# Editing an antibody Fv against ribosomal protein bS1

The target was the S1 motif domain of small ribosomal subunit protein bS1 from Chlamydia trachomatis serovar D.

Target sequence: GSDISGVVTKITAFGAFVELQNGIEGLIHVSELSEKPFAKIEDVLSIGDKVSAKVIKLDPDHKKVSLSIK

Starting Fv, numbered sequentially along each chain: VH: QVHLVQSGAEVKEPGSSVTVSCKASGGTFSNYAVSWVRQAPGQGLEWMGGIVPKYGWTTSAQRFQGRVTFTADESTTTVYMDLSSLRSDDTAVYYCARSYARKRPGIISFIRGGFDSWGQGTLVTVSS VL: EIVMTQSPATLSLSSGERATLSCRASRSVSTKLAWYQQKPGQAPRLLIYDASNRATGFSARFAGSGSGTEFTLTISSLQSEDSAIYYCQQYYNLKSLTFGQGTKVEIK

Computed backbone of the complex, before any changes:
């Protein structure tokens, strides 16, 4: 649940991948991008955007972090 | 109407550094990012990076990382580009260019909608 | 890096003719594409943003179209003041903004 900073590296239909400050990859699922409705992820995020996100879930075995910016 | 006014032309020795300034007149940096784009003689356009002055957030193109620094002075509505370790192939016209930037909760977006305002350009010549 | 490739390199036409300029991206940039006009000794000037939206101050003779990897700028009736170099530029990847190499438009 703590905040972590990162930069968006890839956008897909289901979410955005983020390279975190510690070098680990995070994912912001499309449901975690905004409280407000949007038509597509590119309306909210771009590759290269700086994000400050909350950690929802850690998966150290697969080096993955689930993130939210809501 | 916002005008971007850049500092004057410079002649530099290899290995030295240059600072180019870009002042916004008739407006502020609120909701804007400033990028730097250079153009070598007879060549195309190359993006170098930029800054969102309100938040101090910077980004640099990979090939310039370690040599370029972007700073801003909000009180004078001026941004600066410092390029170090100059070499002859750094000879170019350096432009500042403005784009909309957007902050949402948790997100700073560097550019939206292209560069809608450009400075007049600053020629930097690095002697061979 | 997303490589932007423009064609033709030079387009030489008579006044009043229709000019068609092409821009191809090495991978999809969605509609995050701008066109710029640059005249000799001047800074580039934003002409089209988001692939098809004309910037203020340009005639309706200029139209942009396309999405993904293929984009077109059309000048419907070429005027002498349209002589310039035109650049496309993607802003889909904000970590590495890239321009095409330019298309020079000249009037015979």
């Amino acid at each position: 649940g703590s905040d972590i900073s990162g930069v968006v590296t890839k956008i897909t239909a289901f979410g955005a991948f983020v390279e975190l400050q510690n070098g680990i990859e995070g994912l912001i699922h499309v449901s975690e991008l905004s409280e407000k409705p949007f038509a597509k992820i590119e309306d909210v995020l771009s590759i290269g955007d700086k994000v400050s996100a909350k950690v929802i879930k850690l998966d150290p075995d697969h080096k993955k972090v689930s993130l939210s910016i809501k | 109407q916002v005008h971007l006014v850049q500092s004057g032309a410079e002649v530099k020795e290899p290995g030295s550094s240059v600072t180019v300034s870009c002042k916004a007149s008739g407006g502020t940096f609120s909701n804007y990012a400033v990028s730097w784009v250079r153009q070598a003689p007879g060549q195309g356009l190359e993006w170098m990076g930029g800054i969102v002055p309100k938040y101090g957030w910077t980004t640099s193109a990979q090939r310039f990382q370690g040599r370029v620094t972007f700073t801003a002075d909000e009180s004078t509505t001026t941004v600066y580009m410092d390029l170090s370790s100059l070499r002859s192939d750094d000879t170019a016209v350096y432009y500042c260019a403005r784009s909309y930037a957007r902050k949402r909760p948790g997100i700073i977006s560097f550019i939206r909608g292209g560069f809608d305002s450009w400075g007049q350009g600053t020629l930097v010549t690095v002697s061979s | 890096e997303i490589v932007m490739t423009q064609s033709p390199a030079t387009l030489s036409l008579s006044s009043g003719e229709r000019a068609t300029l092409s821009c191809r991206a090495s991978r999809s940039v969605s509609t995050k594409l701008a066109w710029y006009q640059q005249k000799p000794g001047q800074a580039p000037r934003l002409l089209i943003y988001d692939a098809s939206n004309r910037a203020t101050g340009f005639s309706a003779r200029f139209a942009g179209s396309g999405s993904g990897t293929e984009f077109t700028l059309t000048i419907s009736s070429l005027q002498s003041e349209d002589s310039a170099i035109y650049y496309c530029q993607q802003y889909y990847n904000l970590k590495s903004l890239t321009f095409g190499q330019g298309t020079k438009v000249e009037i015979k």

All structures and effects described here were predicted, and none was measured.

## Trial 1: heavy-chain W57T, light-chain K32R and L94Q

These edits were predicted to impair binding, and no reliable pose emerged. Heavy-chain W57 had rested against target D49 and K50, and light-chain L94 against target S46, so lost packing may have contributed. Light-chain K32 had only grazed target E42.

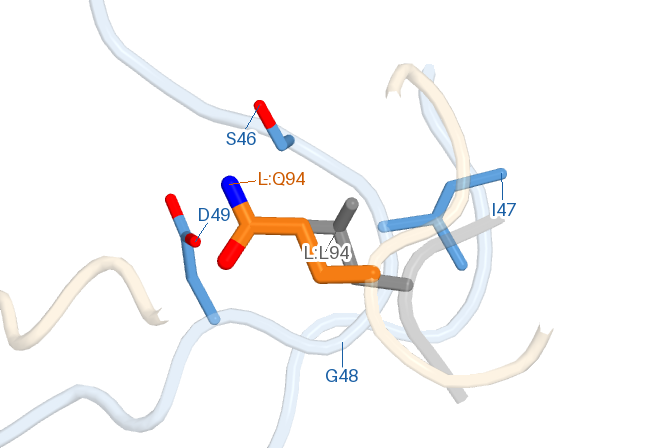
Light-chain L94Q, with the old side chain gray, the new one orange and target S46–D49 blue. Dashes in these pictures mark polar contacts in a single prediction; only those that persist from model to model count as bonds in the text.

## Trial 2: heavy-chain G106N

G106N came out ahead in the prediction and was carried forward. Asparagine kept glycine's backbone hydrogen bond with target S52, packed against target S52 and I69, and bonded to the I69 backbone. These additions probably explained the gain.

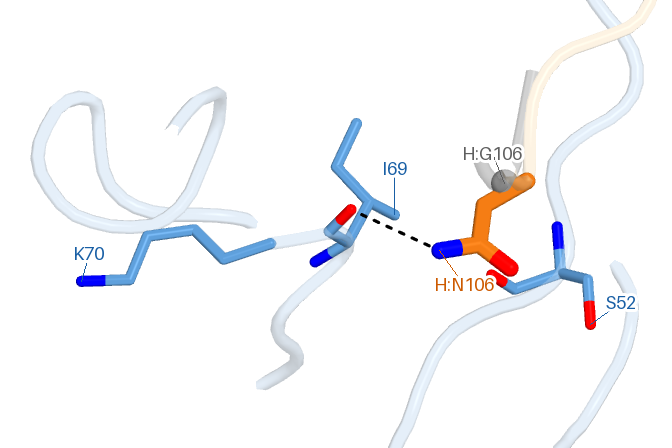
Heavy-chain G106N near target S52, I69 and K70.

## Trial 3: heavy-chain R104D, I107M and S109H

The calculation strongly disfavored this combination and could not place it with confidence. It replaced three contacting side chains: R104 had bonded to the target V44 backbone, I107 had packed against target L45, D49 and I69, and S109 had bonded to D49.

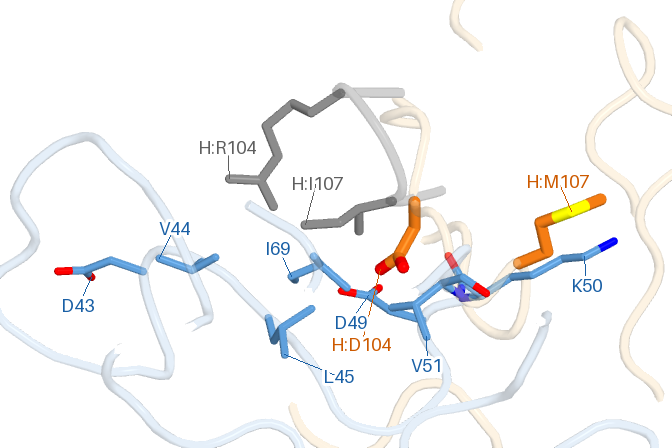
Heavy-chain I107M and R104D laid onto the earlier pose, near target V44, L45, D49 and I69.

## Trial 4: heavy-chain R104K, light-chain K32L and L94Y

This variant came out behind in the prediction. Heavy-chain K104 lost arginine's hydrogen bond to target V44, although heavy-chain R102 gained one. Light-chain Y94 exchanged the backbone bond with target I47 for a bond to target G48, and light-chain L32 merely brushed target S46.

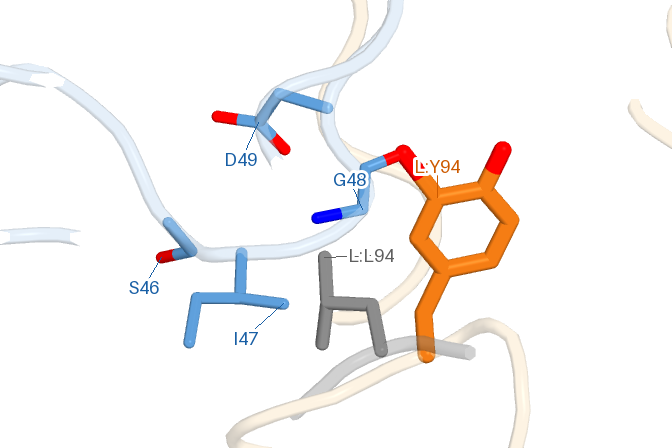
Light-chain L94Y near target S46–D49.

## Trial 5: heavy-chain N106V, light-chain L94D

The pair was predicted to impair binding greatly, leaving the pose uncertain. Valine lacked the amide that had probably bonded to target I69. Aspartate replaced leucine's packing on target S46–G48 with a charge that target D49 may have repelled.

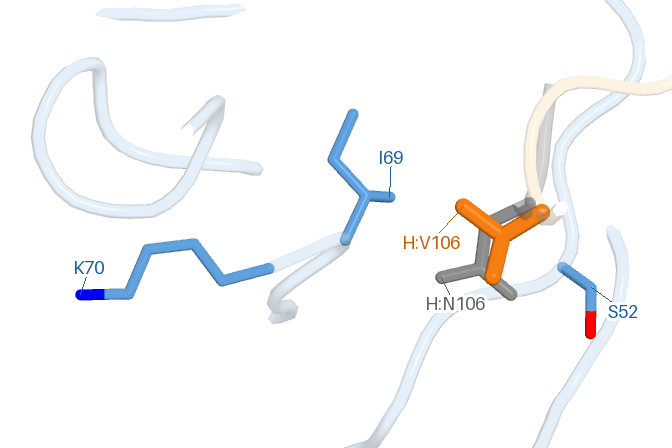
Heavy-chain N106V near target S52, I69 and K70.

## Trial 6: heavy-chain N106T and I108G, light-chain Y92L

These edits fell far behind in the prediction, without a dependable pose. Besides replacing the asparagine at target I69, they removed an aromatic ring from target E42 and I47. Glycine may also have loosened the heavy-chain backbone that paired with target K50.

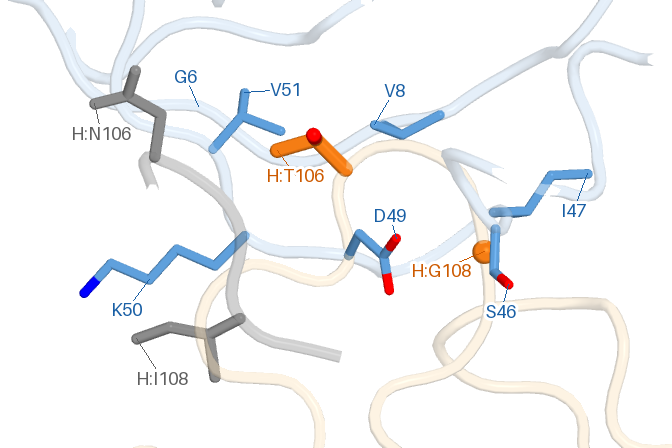
Heavy-chain N106T and I108G laid onto the earlier pose, near target D49, K50 and V51.

## Trial 7: heavy-chain R104Y and N106G, light-chain L94R

The calculation strongly favored this set, which became the best design so far. Heavy-chain Y104 packed against target S34, K36 and V44. Light-chain R94 kept the backbone bond with target I47 and added a salt bridge to target D49. Heavy-chain R112 and light-chain K32 gained bonds to the backbone of target V44 and E42, respectively.

The restored glycine kept only the bond with target S52. The broader ring contact and new charge pair plausibly outweighed that reduction, but this trial did not separate their effects.

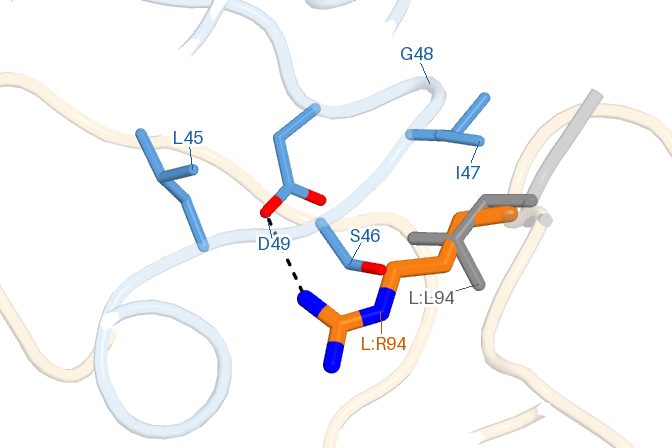
Light-chain L94R near target L45–D49.

## Trial 8: heavy-chain K103Y, light-chain K95M

A large impairment of binding was predicted. Light-chain M95 packed against target V7 and G48 as lysine had, while heavy-chain Y103 lost a marginal contact with target K36. The likelier cost was indirect: heavy-chain Y104 lost its packing on target K36 and V44, and heavy-chain I107 also left V44.

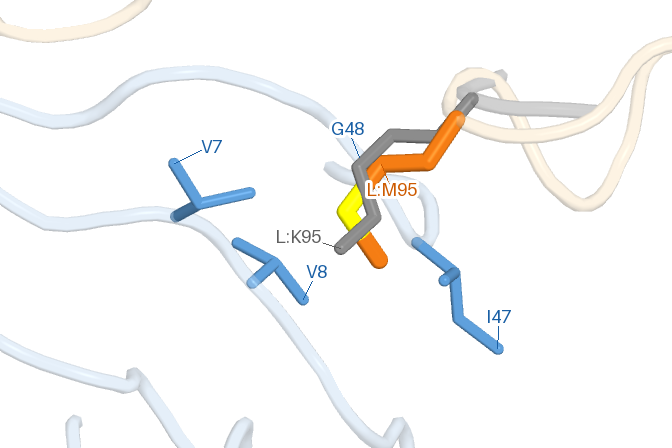
Light-chain K95M near target V7, V8, I47 and G48.

## Trial 9: heavy-chain Y104S

Y104S alone was strongly disfavored by the calculation. Serine made no lasting contact where tyrosine had covered target S34, K36 and V44. The bonds from heavy-chain R112 and light-chain K32 also disappeared, suggesting that the ring supported neighboring contacts as well as its own.

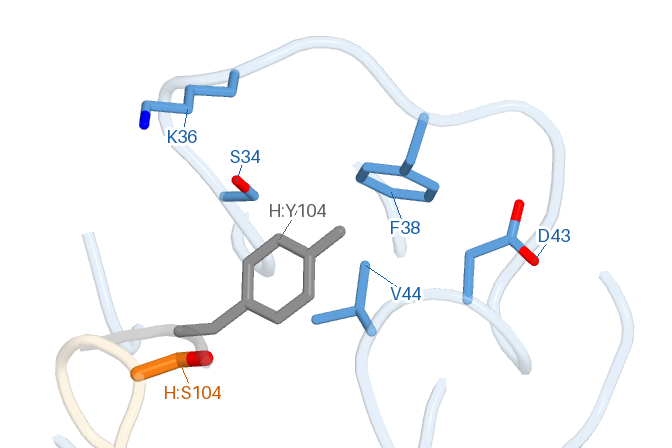
Heavy-chain Y104S near target S34, K36 and V44.

## Trial 10: heavy-chain W57T and Y104R, light-chain N93P

This variant came out far behind in the prediction and had no trustworthy pose. It removed the rings that lay against target K50 and V44. Proline may also have distorted the light-chain loop where asparagine had touched target I47.

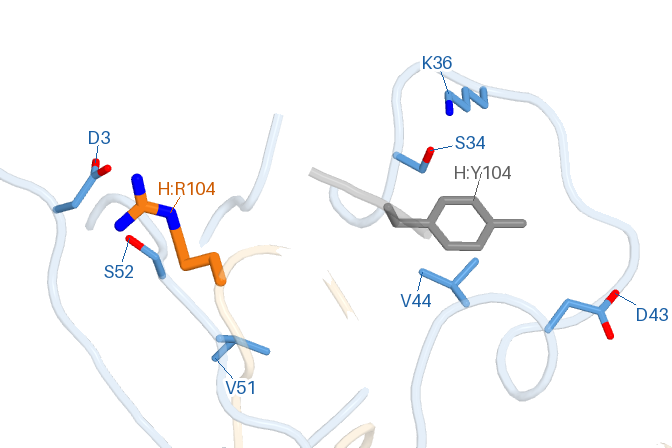
Heavy-chain Y104R laid onto the earlier pose, near target S34, K36 and V44.

## Trial 11: light-chain Y92F and R94K

Together these edits were predicted to impair binding severely, and the pose was unresolved. The earlier contacts did not explain this: Y92 had bonded to target S46 and I47 through its backbone, and lysine retained the charge that paired with target D49.

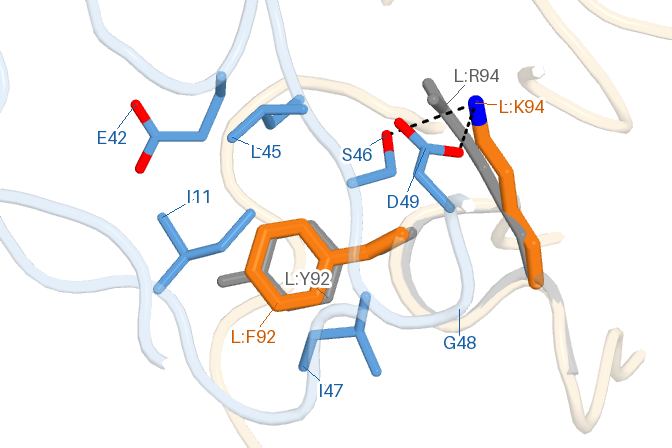
Light-chain R94K and Y92F near target E42, S46, I47 and D49.

## Trial 12: heavy-chain W57E and I107Y, light-chain K32Y

The calculation heavily disfavored these edits and gave no reliable placement. Glutamate brought negative charge toward target D49, and tyrosine may have crowded isoleucine's site among target V44, L45, D49 and I69. Light-chain K32 had bonded to target E42.

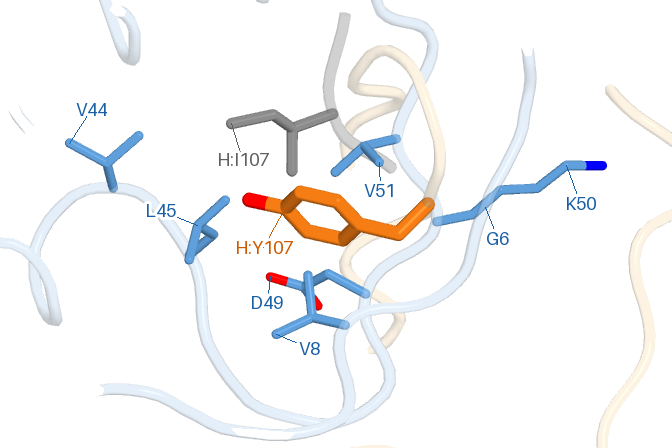
Heavy-chain I107Y laid onto the earlier pose, near target V44, L45 and D49.

## Trial 13: heavy-chain I108A, light-chain N93L

The pair came out far behind in the prediction, with an uncertain pose. Heavy-chain I108 had bonded to target K50 only through its backbone, and light-chain N93 had packed against target I47. Neither contact clearly accounted for the result.

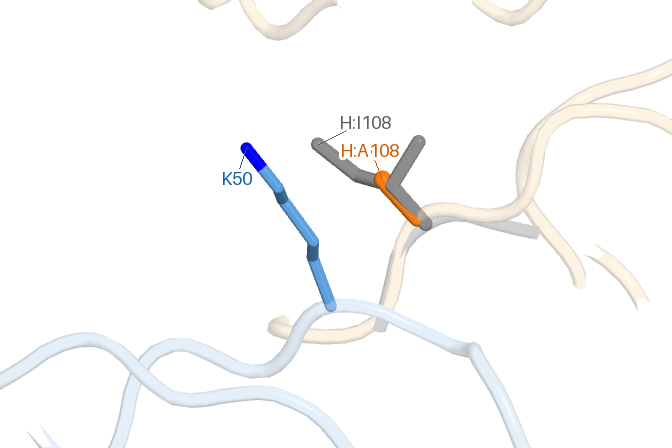
Heavy-chain I108A near target K50.

## Trial 14: heavy-chain P105K and S109L, light-chain Y92T

These edits were predicted to impair binding sharply, and no convincing pose was found. Leucine lacked serine's hydroxyl for bonding to target D49, and threonine offered less surface to target I47. Heavy-chain P105 had scarcely contacted target I69 but may have stiffened its loop.

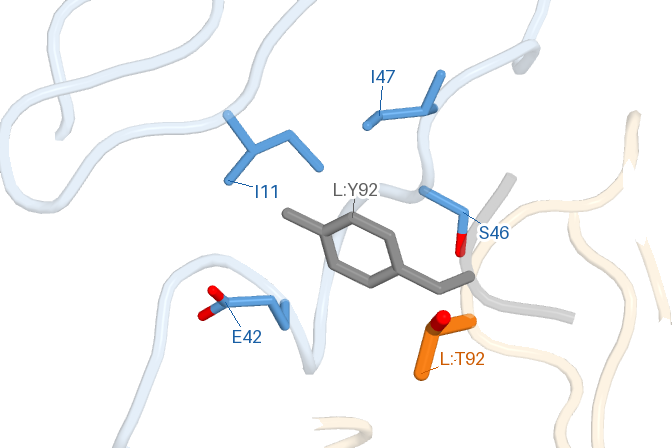
Light-chain Y92T near target I11, E42, S46 and I47.

## Trial 15: heavy-chain I111Q, light-chain Y92W

The calculation favored this pair, and both edits were kept. Light-chain W92 preserved the backbone bonds with target S46 and I47 while extending its packing from I47 to target I11, E42 and S46. Heavy-chain I107 and light-chain K32 lost some packing.

Heavy-chain position 111 had no persistent target contact with either side chain. The larger ring was therefore the likelier cause, although it was not tested alone.

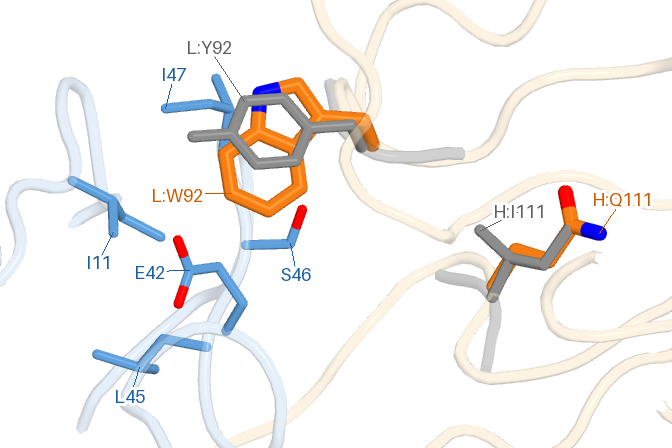
Light-chain Y92W and heavy-chain I111Q, with target I11, E42, S46 and I47.

## Trial 16: heavy-chain Y104E, G106P and R112W

This combination was strongly disfavored by the calculation. Proline stayed in contact with target S52 and added packing on target I69. However, E104 lost tyrosine's packing on target K36 and V44, and W112 lost arginine's bonds to the target D43 and V44 backbone, which probably mattered more.

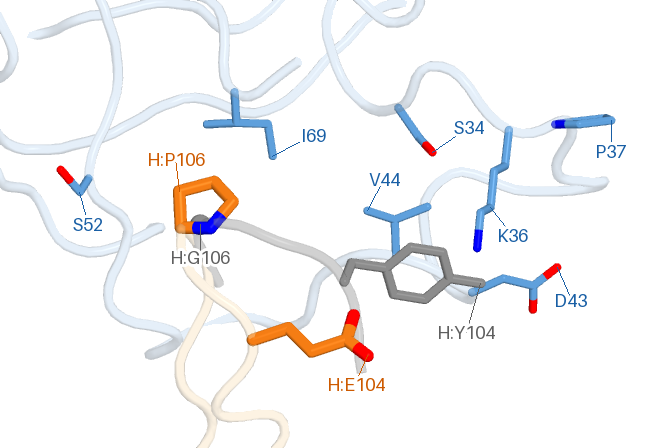
Heavy-chain G106P and Y104E near target K36, V44, S52 and I69.

## Trial 17: heavy-chain G106D and S109D, light-chain R94F

The prediction put this variant far behind and left its pose in doubt. Phenylalanine could not form the salt bridge to target D49, and heavy-chain D109 turned another partner of D49 into a like charge. Heavy-chain G106 had contributed only its backbone bond with target S52.

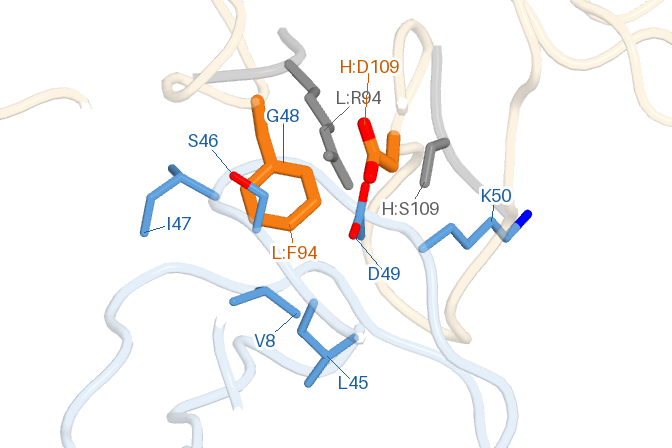
Light-chain R94F and heavy-chain S109D laid onto the earlier pose, near target S46–K50.

## Trial 18: heavy-chain G106A, light-chain S30G and R94K

These edits were predicted to impair binding. Light-chain K94 kept the salt bridge to target D49, heavy-chain A106 added packing on target I69, and light-chain G30 lost only a faint contact with target E42. The cost may have lain elsewhere: heavy-chain K103 and Y104 lost contacts with target K36, and heavy-chain R112 its bond to target D43.

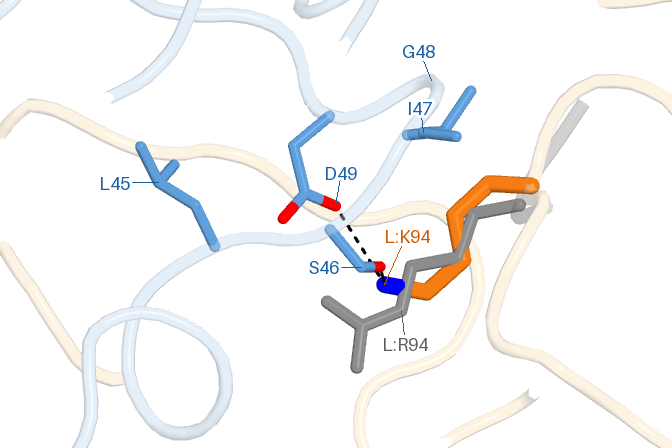
Light-chain R94K near target L45–D49.

## The final design and what the predictions favored

The best design overall came from trial 15 and carried heavy-chain R104Y and I111Q with light-chain Y92W and L94R. It came out far ahead of the start in the prediction, with a confidently modelled interface.

Final sequence: VH: QVHLVQSGAEVKEPGSSVTVSCKASGGTFSNYAVSWVRQAPGQGLEWMGGIVPKYGWTTSAQRFQGRVTFTADESTTTVYMDLSSLRSDDTAVYYCARSYARKYPGIISFQRGGFDSWGQGTLVTVSS VL: EIVMTQSPATLSLSSGERATLSCRASRSVSTKLAWYQQKPGQAPRLLIYDASNRATGFSARFAGSGSGTEFTLTISSLQSEDSAIYYCQQYWNRKSLTFGQGTKVEIK

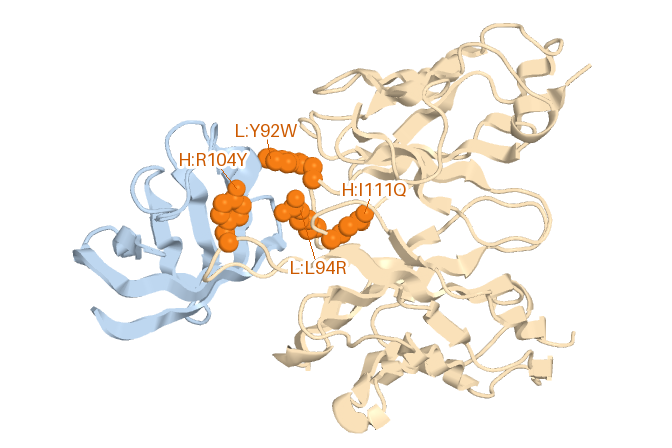
The final complex, with the target pale blue, the binder pale orange and side chains that differ from the start as orange spheres.

The predictions favored an aromatic ring at heavy-chain 104 against target K36 and V44, and a larger one at light-chain 92 across target I11, E42, S46 and I47. Around target D49, the favored design had arginine at light-chain 94, serine at heavy-chain 109 and nonpolar isoleucine at heavy-chain 107. Heavy-chain W57 covered target K50, and heavy-chain R112 bonded to the target D43 and V44 backbone.

Backbone bonds joined heavy-chain 106 and 108 to target S52 and K50, and light-chain 92 and 94 to target I47. Glycine sufficed at heavy-chain 106, although asparagine was favored in the one direct comparison.

The clearest change to avoid was shrinking heavy-chain Y104 to serine. Acidic residues near target D49 and replacements of heavy-chain W57, I107, I108 or S109 were also disfavored, but only in combination with other edits, so their individual costs remained uncertain.